# A nanobody against a rhodanese domain protein

The target is rhodanese domain-containing protein CG4456-like isoform X1 from Daktulosphaira vitifoliae.

Target sequence: MIRVITSRFDNYIFSFGSFKFLHCYSTPTNKLKKNYYHLQSARLVFPQAMSSRVMPIMDINYSKLLSLINLKTLIIDVREKEEINSSGTLPNSINIPLKEVDTALSLTDEEFEKQYNVPKPNLIETEIIFSCAAGVRSYKAATIAKGKGFTKIYNYKGGWFEWAKLISK

Starting nanobody, numbered sequentially: QVQLQESGGGLVEAGGSLRLSCLGSGLYSSLKAVGWFRQAPGKEREFVASIYRKLDLSNYADSVKGRFTISRDNAKNTVYLQMSSLKPEDTAVYYCAGLQGVKFSVWGQGTQVTVSS

Predicted structure:
């Protein structure tokens, strides 16, 4: 019974997050007249800067990475295969070494899925996390993806070294 | 000290299935994750799959995705590798390993898997 009350927090956060953005899309009713001029106005500050050319690559920490993993967000580990063979890789990841990222992201959807066994990320809708050992190569890979039009790009700044250190109890 | 012991290897025909087990003893709770690695003759050891001891998170090498499944039973300090649709290329010594630092540092003795064509 008490647990039902705490799940209300999930509703609270979810409603706050999803409510304004979807309804903000339809604008025929004039400027925010009755509809959610409170939350949508706050979000409208960003829309014009949301093009792939102006979207920043978002550095993320361990805590944010865990939340994205729970959401099944795709991770591209850009280390060399030999590094993976020594350490393993992050959950829900595929390995595309940095020198291959440009070619891989230029594949058609069918070619990408055939080669990597996951759907190719959509330019506008799909969030992608780039990771490597310590955040440098993955930032370079993220820059390549940005140049190709991907708009929701994260760089895991701490990389495998941080992940391995912090994933413990 | 933590120790890992593999079992379940053997000879199997191509297309067949095999389940490997990795039994942990000693300070098993010191491991963050358990993984499977394999080494074919004349090749470097390569990562196959891993699973975290406290989280429901696993990862697989691209070459085994969709064919191999890693799972765990923490009450028995055991990790399993279910291998299906086996190919001659899967022939190798399979090692269980434990993650304590940034690399897998605790290793079992290995178990031979041979896939005949």
């Amino acid at each position: 019974m008490i647990r039902v009350i705490t799940s209300r927090f999930d509703n609270y956060i979810f409603s706050f997050g999803s409510f304004k953005f979807l309804h903000c899309y339809s604008t025929p009713t004039n400027k925010l007249k009755k509809n959610y001029y409170h939350l949508q106005s706050a979000r409208l500050v960003f829309p014009q800067a949301m093009s792939s050319r102006v979207m920043p690559i978002m550095d993320i920490n361990y805590s944010k990475l865990l939340s994205l993993i729970n959401l099944k967000t795709l991770i591209i580990d850009v280390r060399e295969k030999e590094e993976i063979n020594s350490s393993g890789t992050l959950p829900n990841s595929i390995n595309i070494p940095l020198k291959e990222v440009d070619t891989a992201l230029s594949l058609t959807d069918e070619e990408f899925e055939k080669q990597y066994n996951v759907p190719k990320p959509n330019l506008i809708e799909t969030e992608i996390i780039f990771s490597c050992a310590a955040g440098v190569r993955s930032y370079k890979a993220a820059t390549i993806a940005k140049g190709k039009g991907f708009t929701k790009i994260y760089n895991y700044k701490g990389g495998w070294f941080e992940w391995a250190k912090l994933i413990s109890k | 000290q933590v120790q890992l012991q593999e079992s379940g290897g053997g000879l199997v025909e191509a297309g067949g299935s095999l389940r490997l087990s990795c039994l942990g003893s000693g300070l098993y709770s010191s491991l963050k994750a358990v993984g499977w690695f394999r080494q074919a003759p004349g090749k470097e050891r390569e990562f196959v799959a891993s699973i975290y001891r406290k989280l429901d998170l696993s990862n697989y090498a691209d070459s085994v995705k969709g064919r191999f499944t890693i799972s765990r039973d923490n009450a028995k300090n055991t990790v399993y590798l279910q291998m299906s649709s086996l190919k001659p290329e899967d022939t190798a010594v399979y090692y269980c390993a434990g993650l304590q630092g940034v690399k897998f540092s605790v290793w079992g003795q290995g178990t031979q898997v041979t896939v005949s064509s």

Every structure and binding outcome here is computed rather than measured.

## CDR1 and CDR3

Problem: The Y28F+K103Q variant is claimed to bind better than the starting design. Agree or disagree?

Solution: Agree; it is predicted to bind better and becomes the baseline. In CDR3, Lys103 only grazes target Ser86, whereas the Gln103 amide hydrogen-bonds to it. CDR1 position 28 makes no steady contact either way, so Gln103 is the likelier contributor, though neither edit is tested alone.

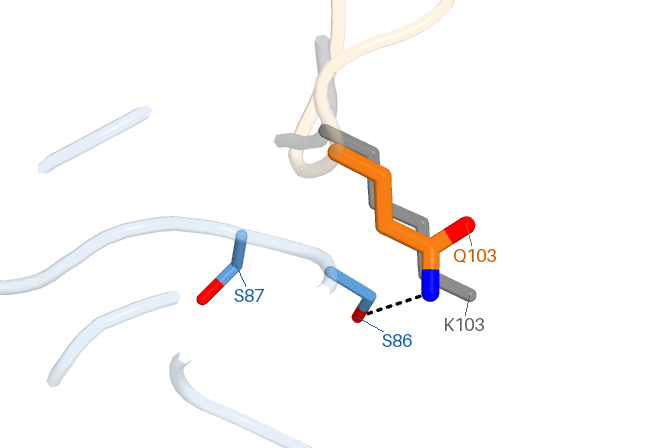
K103Q beside target Ser86 and Ser87, with the old side chain gray, the new one orange and target residues blue. These views use one predicted model apiece and draw its polar contacts as dashes; the text follows the consensus of the predictions, so the two can differ.

## CDR2 and the target's Ser86–Ser93 stretch

Problem: Does K54E+N59K reduce binding?

Solution: Yes, predicted binding falls sharply. In the baseline's CDR2, Lys54 hydrogen-bonds to the backbone of target Lys169, while Asn59 rests against target Thr89, Leu90 and Pro91 and bonds to the backbone of Asn92 and Ser93. The variant cannot be placed reliably; a long lysine may crowd that loop.

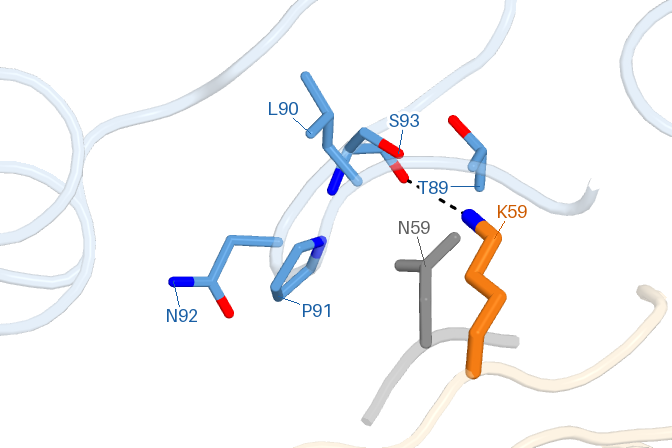
N59K beside target Thr89 through Ser93.

Problem: Identify the impact of S58V+N59L on binding strength.

Solution: Predicted strength drops steeply, and no dependable binding arrangement emerges. Binder Ser58 only brushes target Pro91 and Asn92. Leucine cannot reproduce the side-chain hydrogen bonds of binder Asn59, a plausible cause, although the valine may contribute.

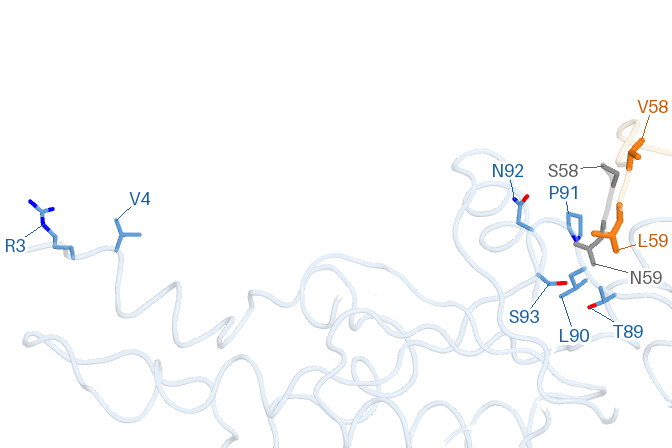
S58V+N59L with target Arg3, Val4 and Thr89 through Ser93.

Problem: Would one anticipate the F104R variant to bind less well than the baseline?

Solution: Yes, far weaker binding is predicted, with no trustworthy placement. CDR3 Phe104 lies against target Ser87 and shares a backbone hydrogen bond with target Ser86. A flexible, charged arginine probably cannot replace the ring's flat packing surface.

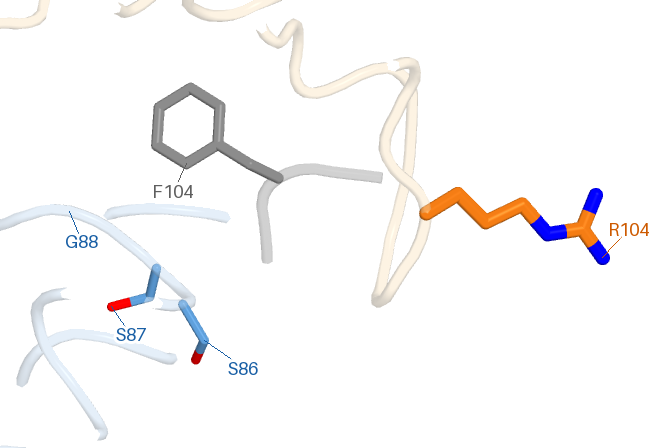
F104R, laid onto the earlier design's pose, beside target Ser86, Ser87 and Gly88.

Problem: The Y52S variant is claimed to outbind the baseline. Agree or disagree?

Solution: Disagree; it is predicted to bind far worse and cannot be positioned with confidence. CDR2 Tyr52 nestles among target Pro91, Trp160, Trp163 and Ile167, hydrogen-bonding to Trp163 and the Thr89 backbone. Serine keeps a hydroxyl but presumably lacks the reach and bulk to bridge loop and helix.

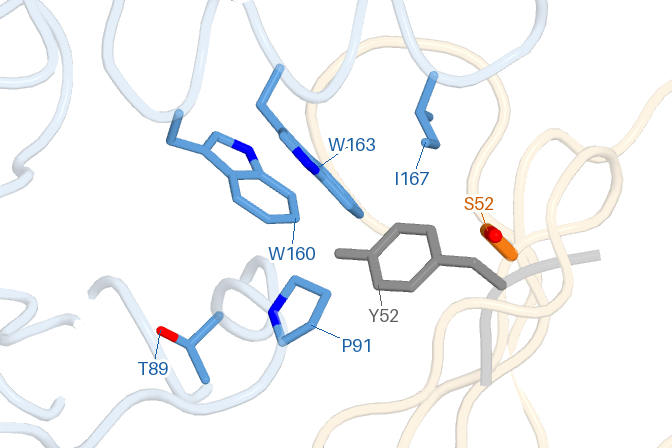
Y52S among target Thr89, Pro91, Trp160, Trp163 and Ile167.

Problem: Does N59S reduce binding?

Solution: No, it greatly increases predicted binding, and this variant becomes the baseline. Binder Asn59 bonds to the target backbone at Asn92 and Ser93; Ser59 bonds at Thr89 and Leu90 instead. Framework Asp62 gains contacts with target Ile94 and Asn95, and binder Leu57 meets target Trp163. The shorter polar side chain may let the surfaces settle closer.

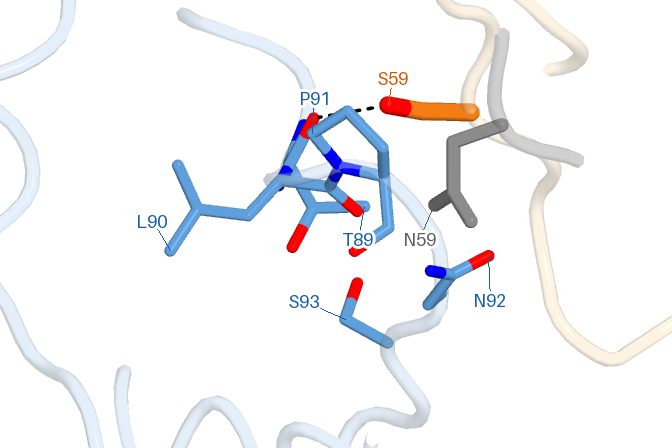
N59S beside target Thr89 through Ser93.

Problem: Identify the impact of L55R+S59N on binding strength.

Solution: Modelled strength decreases greatly. CDR2 position 55 trades packing against target Ile167 for a hydrogen bond to target Asn70. Binder Asn59 resumes its former contacts, and binder Asp62 loses those it had gained. Undoing the serine probably explains much of the loss, leaving arginine's own effect uncertain.

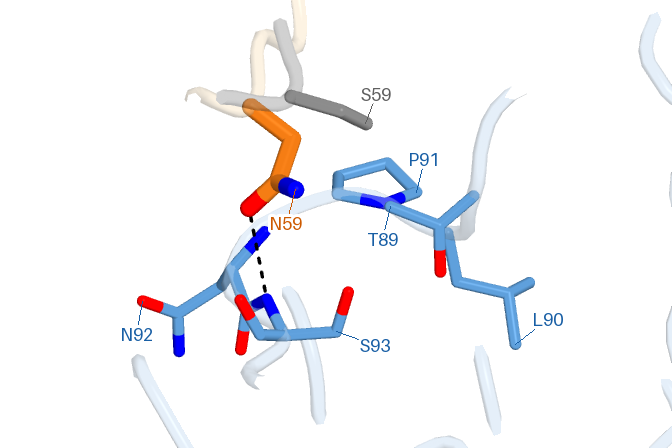
S59N beside target Thr89 through Ser93.

## Around the target's Trp160–Ile167 helix

Problem: Would one anticipate the V102F+F104Y variant to bind less well than the baseline?

Solution: No, better binding is predicted, and both edits join the baseline. In CDR3, Phe102 keeps valine's backbone hydrogen bond to target Trp160 and its packing against Phe161 and Ala164, while also reaching target Lys165. Binder Tyr104 preserves phenylalanine's contacts. Broader coverage of the helix may help, but the edits are not separated.

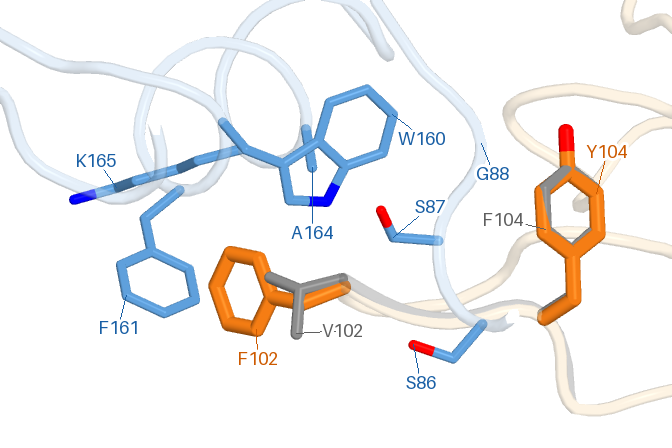
V102F+F104Y with target Ser86, Ser87, Trp160, Phe161, Ala164 and Lys165.

Problem: The Y52W+K54E variant is claimed to be a better binder than the baseline. Agree or disagree?

Solution: Disagree; computed binding is far worse. Binder Trp52 still touches the helix but loses both of tyrosine's hydrogen bonds and its contact with target Pro91. Binder Glu54 retains target Ile167 and adds Ser168. An aromatic ring alone seems insufficient at 52, though the charge reversal may also hurt.

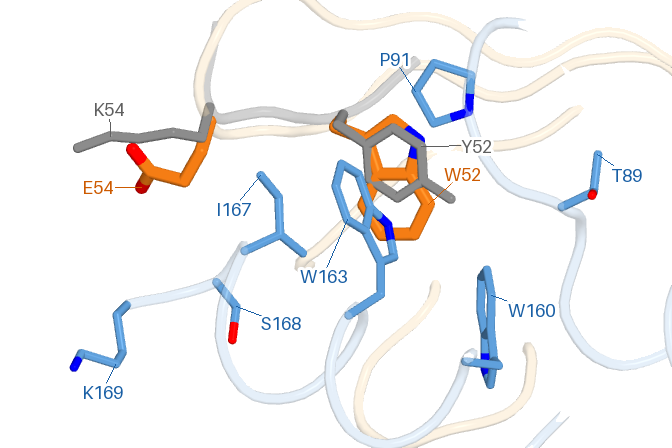
Y52W+K54E with target Thr89, Pro91, Trp160, Trp163, Ile167 and Ser168.

Problem: Does K32G+Y104H reduce binding?

Solution: Yes, the predicted reduction is large. CDR1 Lys32 hydrogen-bonds to the backbone of target Ala164, and glycine loses that link. Binder His104 merely skims target Ser86 and Ser87, and the salt bridge from framework Glu46 to target Lys81 disappears. Either edit could be responsible.

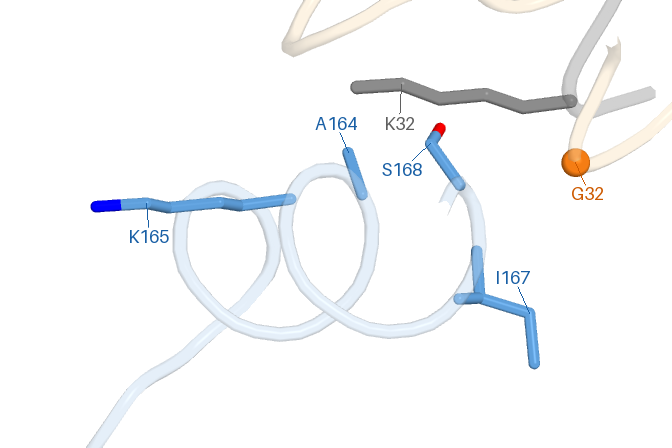
K32G near target Ala164, Lys165, Ile167 and Ser168.

Problem: Identify the impact of L57I+G101M on binding strength.

Solution: Predicted strength falls markedly. CDR2 Leu57 touches target Ile69, Pro91 and Trp163; isoleucine, branching nearer the backbone, misses Ile69. CDR3 position 101 only grazes target Ala164 either way. These modest contact changes do not fully explain so large a drop.

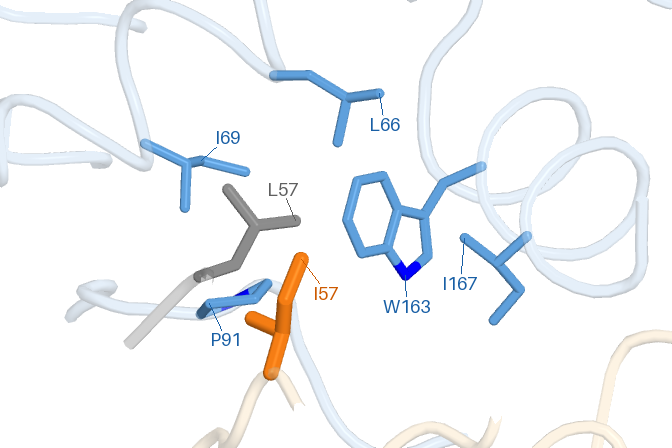
L57I among target Leu66, Ile69, Pro91, Trp163 and Ile167.

## CDR2 and CDR3 across the interface

Problem: Would one anticipate the K54D+Y104T variant to bind less well than the baseline?

Solution: Yes, much weaker binding is expected. Binder Asp54 loses lysine's contact with target Ile167, while binder Thr104 gives up the packing against target Ser87 and the backbone bond to Ser86. The framework salt bridge also goes. Losing the ring may loosen this flank, though aspartate could share the blame.

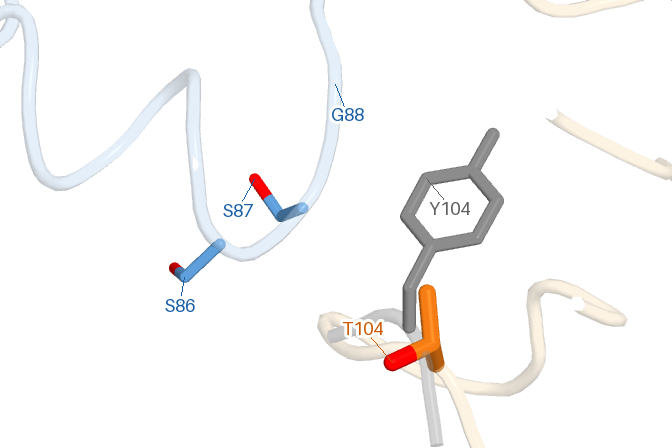
Y104T beside target Ser86, Ser87 and Gly88.

Problem: The R53Q+L99V variant is claimed to bind better than the baseline. Agree or disagree?

Solution: Disagree; it is predicted to bind far worse. CDR2 position 53 has no lasting target contact in either form. CDR3 Leu99 reaches target Trp160, which the shorter valine does not, and binder Lys32, Phe37 and Phe47 each lose a contact. This suggests a wider shift that either edit might cause.

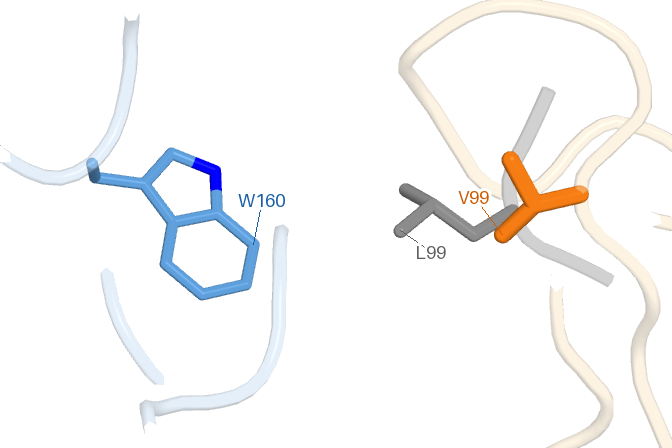
L99V beside target Trp160.

Problem: Does Y52I+Y104R reduce binding?

Solution: Yes, modelled binding is greatly reduced. Binder Ile52 still touches target Trp163 and Ile167 but loses Pro91 and both hydrogen bonds. Binder Arg104 no longer holds target Ser86 or Ser87. Both edits plausibly hurt, given the earlier single edits at these positions.

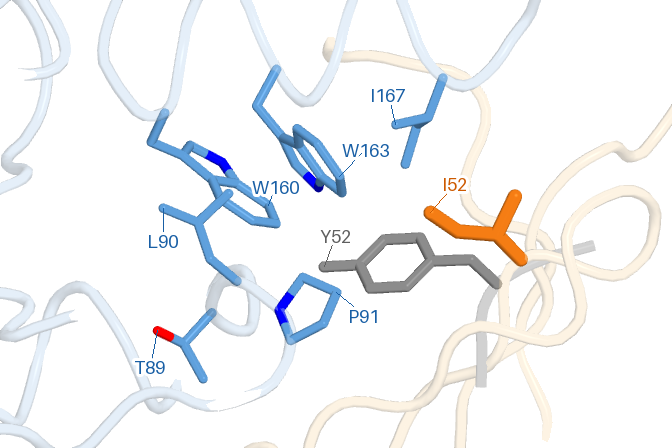
Y52I among target Thr89, Leu90, Pro91, Trp160, Trp163 and Ile167.

Problem: Identify the impact of L55G on binding strength.

Solution: Predicted strength is about the same, and the baseline stays. Neither leucine nor glycine at this CDR2 position contacts the target steadily here, which may explain the tolerance despite some shifts in neighbouring contacts.

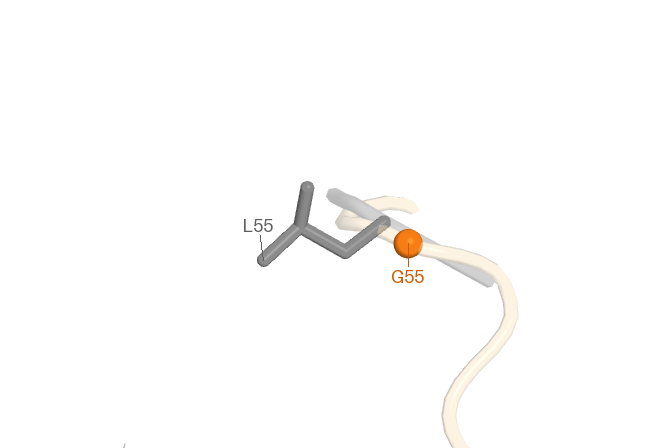
L55G, with no target residue close enough to draw.

## The whole interface

The best design carries Y28F+N59S+V102F+K103Q+F104Y and is predicted to bind far better than the start, with a confidently modelled interface.

Final sequence: QVQLQESGGGLVEAGGSLRLSCLGSGLFSSLKAVGWFRQAPGKEREFVASIYRKLDLSSYADSVKGRFTISRDNAKNTVYLQMSSLKPEDTAVYYCAGLQGFQYSVWGQGTQVTVSS

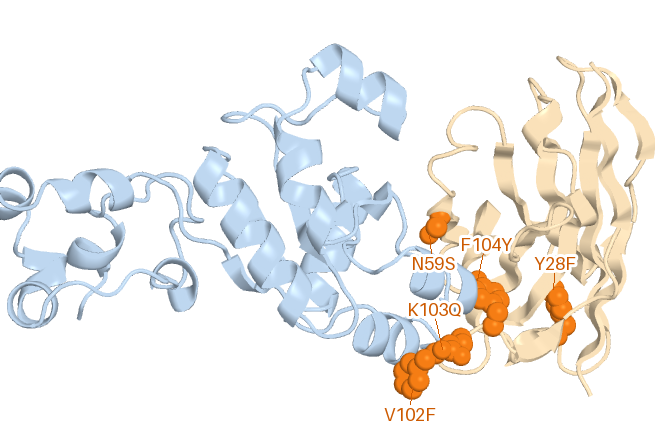
The final complex, with the target pale blue, the binder pale orange and side chains that differ from the start as orange spheres.

In CDR2, the predictions favor small, polar Ser59 against the target loop's backbone and Tyr52 bridging loop and helix with its ring and hydroxyl. In CDR3, they favor phenylalanine or tyrosine at 104 against target Ser87. Paired edits lend less certain support to binder Phe102 on the helix, hydrophobic Leu57 and Leu99, and polar Lys32 and Gln103. Framework Phe37, Glu46, Phe47, Asp62 and Lys65 add contacts but are never varied.

The predictions disfavor lysine, leucine or a return to asparagine at binder position 59, serine, isoleucine or tryptophan at 52, and arginine, histidine or threonine at 104, although most of these are seen only in pairs. Acidic residues at binder position 54 also warrant caution, as they appear only in paired variants with much weaker predicted binding.